# Mutations in a nanobody directed at a bacterial SCP-2 sterol transfer family protein

The starting design is a 118-residue nanobody (VHH) modelled against a bacterial SCP-2 sterol transfer family protein, possibly a single domain of it.

Target: MSLKLFSEPWIKKLQQLWNEDPKMLKNLQKIDFYSYIGYGLKGEEHPRAFIYVDNGKVVEASEWDGEALNWDLRADRGSWENWLKEGFGLAHLGKAVTTGELVFVSGDYRQMVRNVRLSLPFLRHFELMAKIKTDYNV

Starting nanobody: EVQLVESGGGLVQAGGSLRLSCAASGSIFRLIAPRWYRQAPGKQRELVASISSRDKTNYVDSVKGRFTISRDNAENTLYLQMNSLKPEDTAVYYCWDLDPRNVLLKYWGQGTQVTVSS

The predicted pose of the binder on its target:
């Protein structure tokens, strides 16, 4: 059964896949990574879902309900679908953030793209999202 | 720029109470995932309590039932109510939180001394 993109079940599935991925956990723990990260669509006032990462592990994942966020990531529905179905590599990331296809409503994409210790885990969590059977009609 | 300022420390006899405050400042600042740490003389800094954006609390075992972490989002202030204090609670207490924009940055307060005499 497919899960609607950024729904509560969808973001909890991401939490599960993330926390089961030893490489993701190890790499983020090396940089002591803590963040609230929100996800949603361009043109909407609020993100739809968030995760809280505590020293590399997702300890909270839910629909957004007023949480303060370090990063608030938005793209069009079609962009999310294309990236998760077709793949999203380092060159795609660079282009997407500089052209505005991927928007940081909050947060600073330059910090992420300039530091492979952030950009590689960033790409990997898109790979984890791609493992979720997703309904993009949202 | 984000700043965290602790207050409320002092000298107290065992069995007493203190309430620590940590005021966060900055024009756009809000508490993200604030925590209290403490560092006793000659020991490593340790996590004491944390509170999530959804008010889920966690405590180190040695303070459970005695300490209560809370926050006031309207005033951007974090609190630690410390009851039934023991000499072992003597330490410098630090407030900590994430930078709102830069995920590699975390902020520490300057600390407030808590001394519990027997």
């Amino acid at each position: 059964m497919s899960l609607k993109l950024f729904s509560e079940p969808w973001i909890k599935k991401l939490q599960q896949l993330w926390n089961e991925d030893p490489k993701m956990l190890k790499n983020l723990q090396k940089i002591d990574f803590y963040s609230y990260i929100g996800y949603g669509l361009k043109g909407e006032e609020h993100p739809r879902a968030f995760i809280y990462v505590d020293n590399g592990k997702v300890v909270e994942a839910s629909e957004w309900d007023g949480e303060a966020l370090n990063w608030d990531l938005r793209a069009d529905r079609g962009s999310w679908e294309n990236w998760l179905k077709e793949g999203f590599g380092l060159a795609h990331l660079g282009k997407a953030v500089t052209t505005g296809e991927l928007v940081f409503v909050s947060g600073d994409y330059r910090q992420m793209v300039r530091n492979v210790r952030l950009s590689l885990p960033f790409l990997r969590h898109f790979e984890l999202m791609a493992k979720i059977k997703t309904d993009y009609n949202v | 720029e984000v700043q965290l300022v602790e207050s409320g420390g002092g000298l107290v006899q065992a069995g007493g109470s203190l309430r620590l405050s940590c005021a966060a400042s900055g024009s756009i600042f809000r508490l993200i995932a604030p925590r209290w740490y403490r560092q006793a003389p000659g020991k490593q800094r340790e996590l004491v309590a944390s509170i999530s954006s959804r008010d889920k609390t966690n405590y180190v075992d040695s303070v459970k039932g005695r300490f209560t972490i809370s926050r006031d989002n309207a005033e951007n202030t974090l609190y630690l109510q410390m009851n039934s204090l023991k000499p072992e609670d003597t330490a410098v207490y630090y407030c900590w939180d994430l930078d709102p924009r830069n995920v590699l940055l975390k902020y520490w307060g300057q600390g407030t001394q808590v001394t519990v005499s027997s």

Numbering is sequential along each chain rather than by an antibody scheme. CDR1 lies against the target's strand residues Tyr34, Tyr36 and Asp54, CDR2 meets its loop residue Glu67, and CDR3 extends from its Tyr34 to a hydrophobic patch of Phe33, Trp71 and Leu118. All structures and outcomes are computed, not measured experimentally. Each trial mutates the incumbent, the best design so far, and is compared with it.

## Trial 1: A33E and R35S

In CDR1, Ala33 rests on target Tyr36, while Arg35 lies against target Tyr34 and forms a salt bridge with target Asp54. The variant shows a loss of predicted affinity. No reliable pose emerges, perhaps because an ion pair is removed and a negative charge is added near an acidic surface.

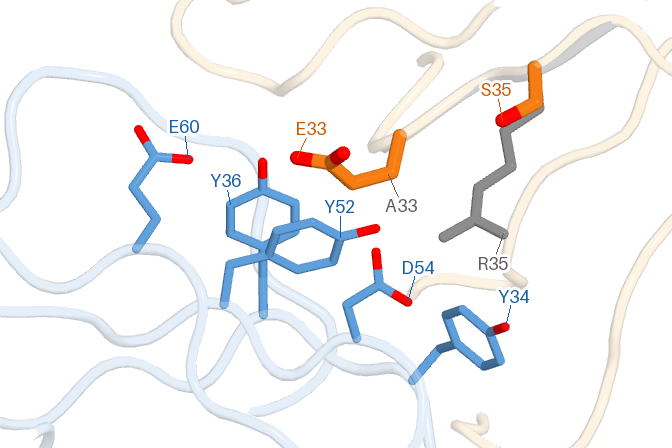
A33E and R35S are overlaid on the earlier pose near target Tyr34, Tyr36 and Asp54, with old side chains gray, new ones orange and target residues blue. The close-ups each come from a single predicted structure, whose polar contacts are dashed; only those that persist from model to model count as bonds in the text.

## Trial 2: S52G and L98I

Ser52 in CDR2 grazes target Tyr36, and Leu98 in CDR3 contacts target Tyr34. The pair appears favorable to predicted binding and is carried forward. Both positions keep their partners, but binder Ser53 gains a hydrogen bond to target Glu60, the Pro100 backbone bonds to target Asn70, and Leu104 reaches target Ile31. Flexible glycine or branched isoleucine may let the loops settle differently.

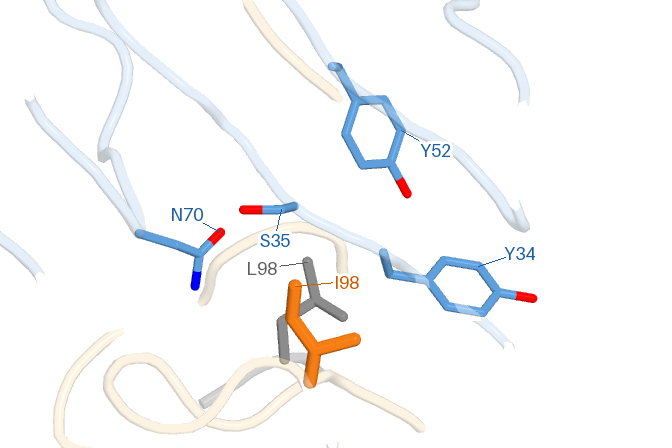
L98I is shown with target Tyr34, Ser35, Tyr52 and Asn70.

## Trial 3: I32R and D99A

Ile32 in CDR1 sits against target Tyr36, and Asp99 in CDR3 bonds through its backbone to target Asn70. With these mutations, the complex is predicted to form far less readily. The variant has no dependable pose, so contacts cannot explain the result.

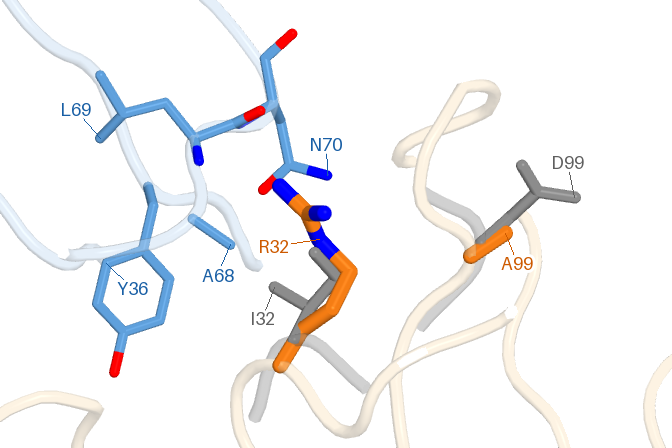
I32R and D99A are shown with target Tyr36, Ala68, Leu69 and Asn70.

## Trial 4: L31G and L104K

Leu31 in CDR1 only brushes target Ala68, whereas Leu104 in CDR3 nestles against target Ile31 and Leu118. These mutations greatly reduce modelled binding. The pose becomes uncertain. Lysine probably suits the nonpolar helical residues poorly, although glycine could also loosen CDR1.

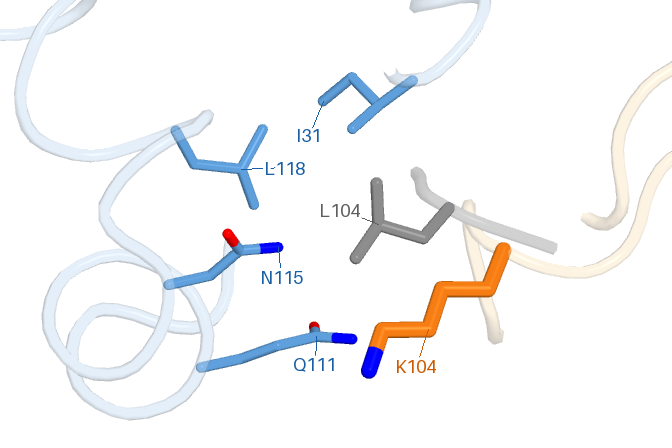
L104K is shown with target Ile31, Gln111, Asn115 and Leu118.

## Trial 5: S53G and L104V

Ser53 in CDR2 contacts target Tyr36 and Glu67 and hydrogen-bonds to target Glu60, while Leu104 spans target Ile31 and Leu118. Predicted affinity falls. Gly53 keeps only the backbone bond to Tyr36, and Val104 reaches Leu118 alone. Both smaller residues likely leave useful surface uncovered.

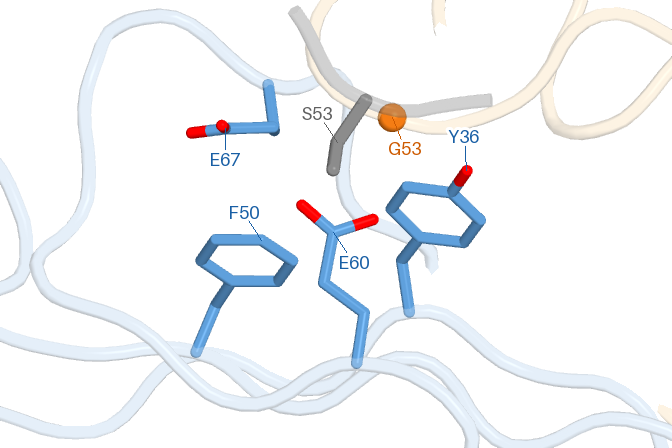
S53G is shown with target Tyr36, Phe50, Glu60 and Glu67.

## Trial 6: G52R and R54Y

Binder Gly52 scarcely meets target Tyr36. Its CDR2 neighbor Arg54 pairs with target Glu67 and hydrogen-bonds to target Ser62 and the Glu63 backbone. The combination seems unfavorable to computed binding. Arg52 gains target Tyr52 and a salt bridge to Glu60, but Tyr54 finds no lasting partner, and binder Ser53 loses Tyr36 and Glu60. The new ion pair apparently cannot replace that network.

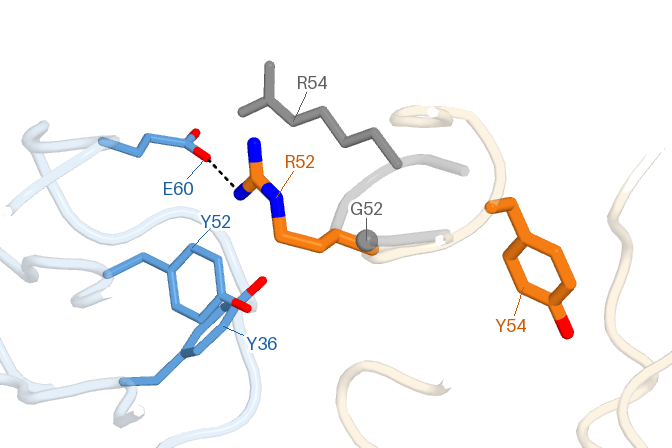
R54Y and G52R are shown with target Tyr36, Tyr52 and Glu60, with the old binder superposed on the new pose.

## Trial 7: W96M and D99N

In CDR3, Trp96 lies against target Tyr34, and the Asp99 backbone bonds to target Asn70. Upon mutation, the modelled complex forms less readily. No pose is well defined. Flexible methionine may cover the tyrosine less well than a broad indole ring, but the two effects cannot be separated.

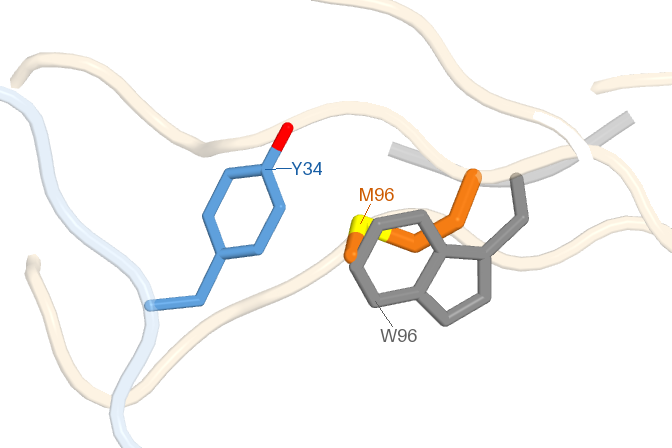
W96M is shown with target Tyr34.

## Trial 8: S53R and V103P

Ser53 sits among target Tyr36, Glu60 and Glu67, and Val103 in CDR3 contacts target Phe33, Asn70, Trp71 and Leu118. The variant reduces predicted binding. Arg53 forms salt bridges with target Glu60 and Asp65, but Pro103 loses Asn70 and Leu118, and binder Arg35 parts from target Asp54. Those losses plausibly outweigh the added charge pairing.

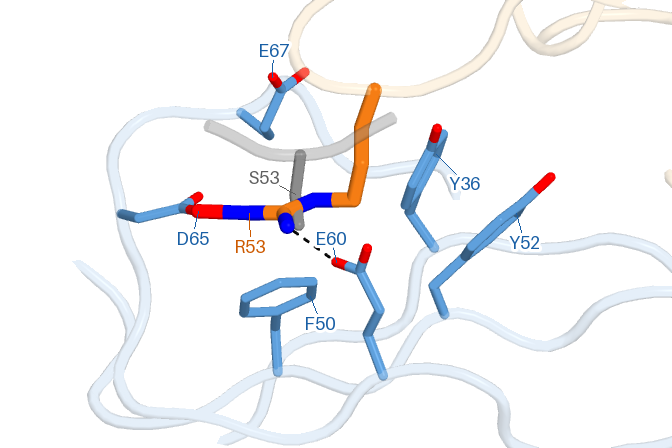
S53R is shown with target Tyr36, Phe50, Tyr52, Glu60, Asp65 and Glu67.

## Trial 9: G52T and D99A

Binder Gly52 makes only glancing contact with target Tyr36, and Asp99 holds target Asn70 through its backbone. Predicted affinity rises, and this variant becomes the incumbent. Thr52 rests on target Tyr52 and hydrogen-bonds to target Glu60, while binder Ser53 trades its Glu60 bond for one to Tyr36. Ala99 preserves the backbone bond. Threonine's methyl and hydroxyl seem suited to this aromatic and acidic site, though removing the aspartate may also help.

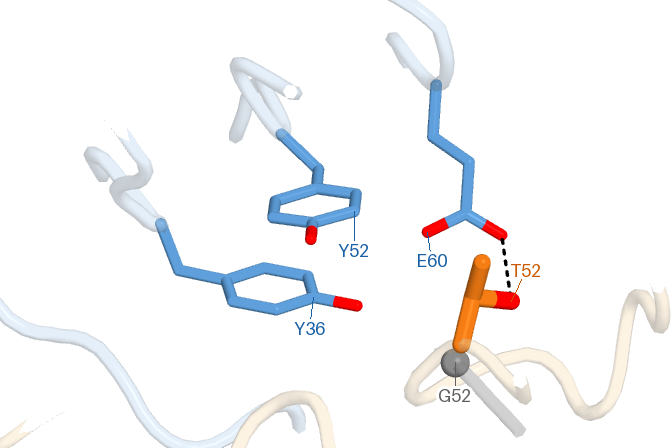
G52T is shown with target Tyr36, Tyr52 and Glu60.

## Trial 10: N102H and L104T

In CDR3, Asn102 hydrogen-bonds to target Gln111, and Leu104 covers target Ile31 and Leu118. The pair appears strongly unfavorable to modelled binding. His102 retains the bond, but Thr104 loses Ile31 and hardly reaches Leu118. As with lysine and valine, lost hydrophobic contact is a likely contributor.

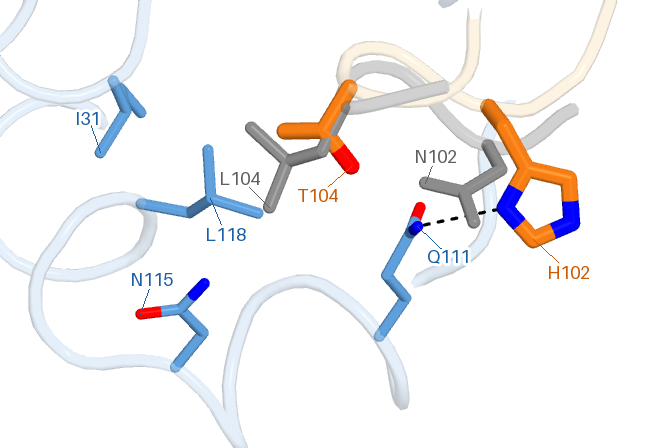
L104T and N102H are shown with target Ile31, Gln111, Asn115 and Leu118.

## Trial 11: T52K and R101M

Binder Thr52 engages target Tyr52 and Glu60, while Arg101 in CDR3 skims target Asp108 and Gln111. The mutated complex is expected to form less readily. Met101 contacts target Gly107, but Lys52 gives up both of threonine's partners and merely grazes target Tyr36. A long side chain may fit poorly here despite its complementary charge.

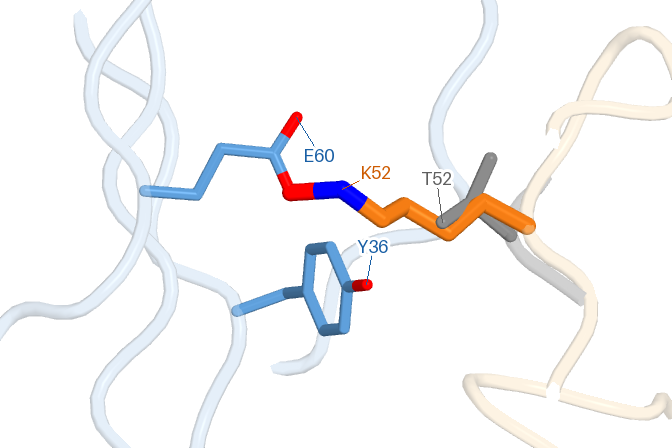
T52K is shown with target Tyr36 and Glu60, with the old binder superposed on the new pose.

## Trial 12: T52S and S53N

In CDR2, Thr52 bonds to target Glu60, and Ser53 bonds to target Tyr36 through both backbone and side chain. These changes sharply reduce computed binding. No trustworthy pose remains. Losing threonine's methyl while enlarging its neighbor may upset a close fit.

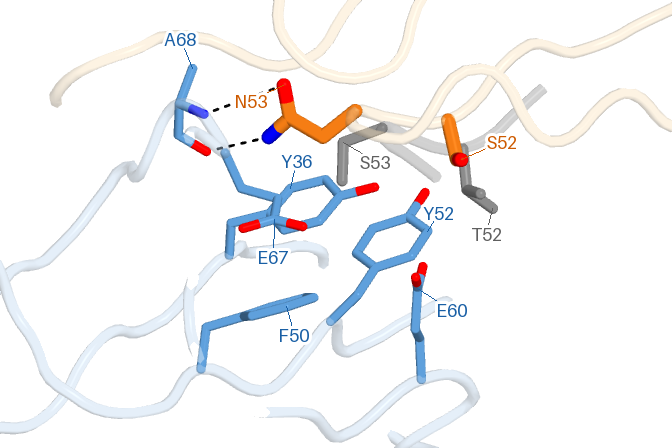
S53N and T52S are shown with target Tyr36, Phe50, Tyr52, Glu60 and Glu67.

## Trial 13: I32R and N102D

Ile32 contacts target Tyr36, and Asn102 bonds to target Gln111. The variant shows a large gain in predicted affinity and becomes the incumbent. Arg32 keeps Tyr36, adds target Ala68 and hydrogen-bonds to the target's Leu69 backbone, while Asp102 retains Gln111. Binder Arg54 and Lys56 gain hydrogen bonds to target Glu60 and Val59, respectively.

Arginine's reach plausibly links the strand and loop, but neither mutation is isolated. Arg32 and Ala99 fared badly together in trial 3, so their value seems to depend on the accompanying Thr52, Asp102 or both.

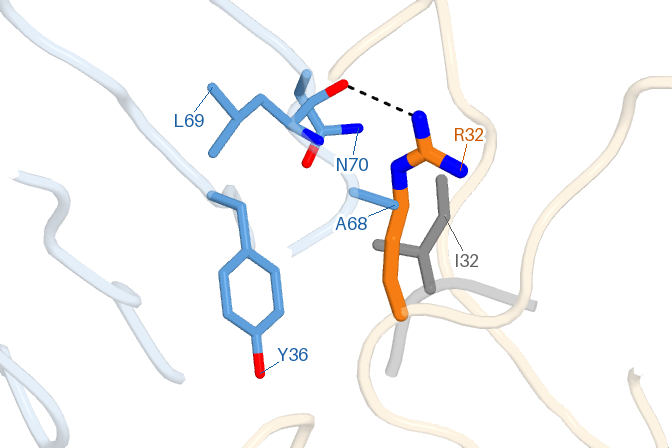
I32R is shown with target Tyr36, Ala68, Leu69 and Asn70.

## Trial 14: S53H and D55H

In CDR2, Ser53 contacts target Tyr36 and Glu67, and Asp55 lies at the fringe of target Glu60. The pair seems inconsequential for predicted binding, and the incumbent stays. His53 loses the side-chain bond to Tyr36 but keeps the backbone bond and packing, which may suffice. His55 has no persistent contact.

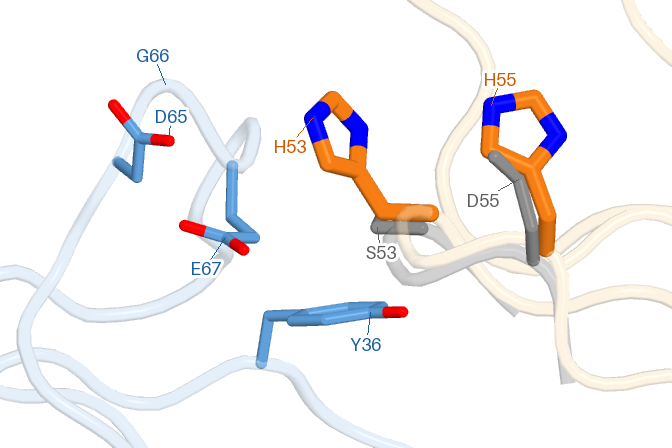
S53H and D55H are shown with target Tyr36, Asp65, Gly66 and Glu67.

## Trial 15: R30I and I98L

Arg30 in CDR1 touches target Ala68 and bonds to the target's Gly66 backbone, while Ile98 contacts target Tyr34. Upon mutation, the complex is predicted to form less readily. Ile30 and Leu98 preserve the packing, but isoleucine cannot supply the Gly66 bond. That loss is a plausible cause, although the reversion at position 98 may contribute.

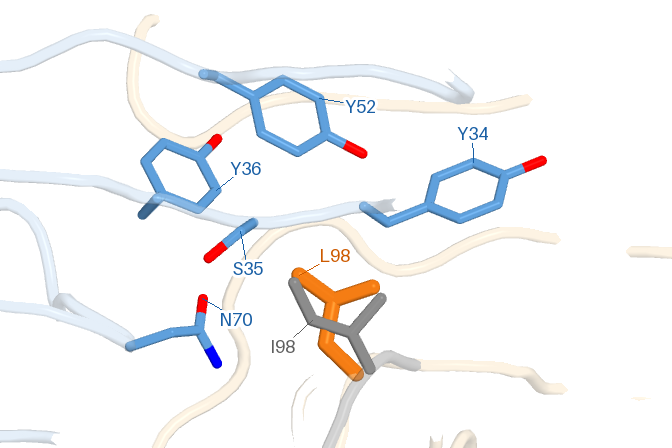
I98L is shown with target Tyr34, Ser35, Tyr36, Tyr52 and Asn70.

## Trial 16: R54I and V103I

Binder Arg54 engages target Phe50, Glu60, Ser62, Glu63 and Glu67, and Val103 fits against target Phe33, Trp71 and Leu118. The variant greatly reduces modelled binding. Its pose is unresolved. Isoleucine at 54 cannot reproduce arginine's polar network, and at 103 it may crowd the patch.

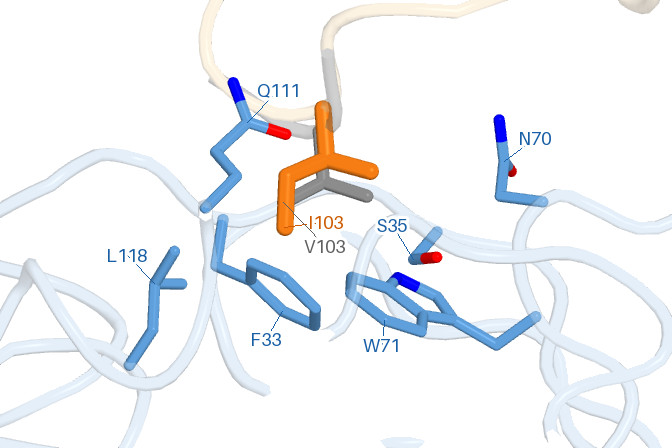
V103I is shown with target Phe33, Asn70, Trp71, Gln111 and Leu118.

## The resulting design and the target's preferences

The best design comes from trial 13 and differs from the start by I32R, S52T, L98I, D99A and N102D. It is predicted to bind far better than the start, with a confidently modelled interface.

Final nanobody: EVQLVESGGGLVQAGGSLRLSCAASGSIFRLRAPRWYRQAPGKQRELVASITSRDKTNYVDSVKGRFTISRDNAENTLYLQMNSLKPEDTAVYYCWDIAPRDVLLKYWGQGTQVTVSS

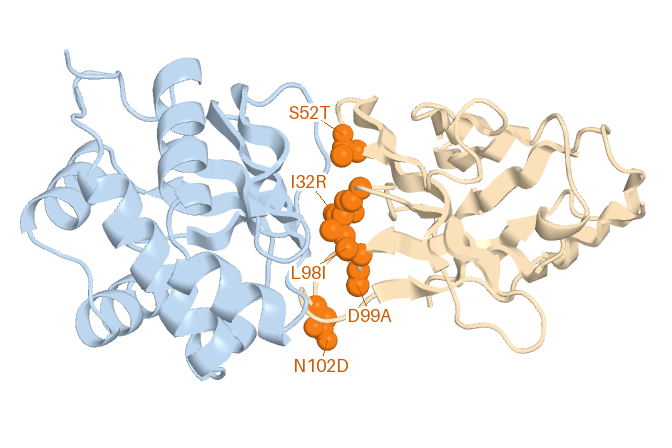
The final complex has the target in pale blue, the binder in pale orange and the side chains differing from the start as orange spheres.

Because mutations came in pairs, individual preferences are inferences. The predictions favor arginines at binder positions 30 and 32 to reach the backbone of the target's Gly66–Leu69 loop, at 35 to pair with target Asp54, and at 54 to engage target Glu60–Glu67. They favor a compact threonine at binder position 52, against target Tyr52 and Glu60, with serine or histidine at 53.

In CDR3, they favor Trp96 and Ile98 over target Tyr34, and Val103 and Leu104 on the target's Phe33, Trp71, Ile31 and Leu118. Ala99 suffices for the backbone bond to target Asn70, and Asp102 supplies a polar partner for target Gln111.

The predictions argue against removing those arginines, placing a long basic residue at binder position 52, or making 104 shorter or polar. New salt bridges do not appear to compensate for disturbing an established fit.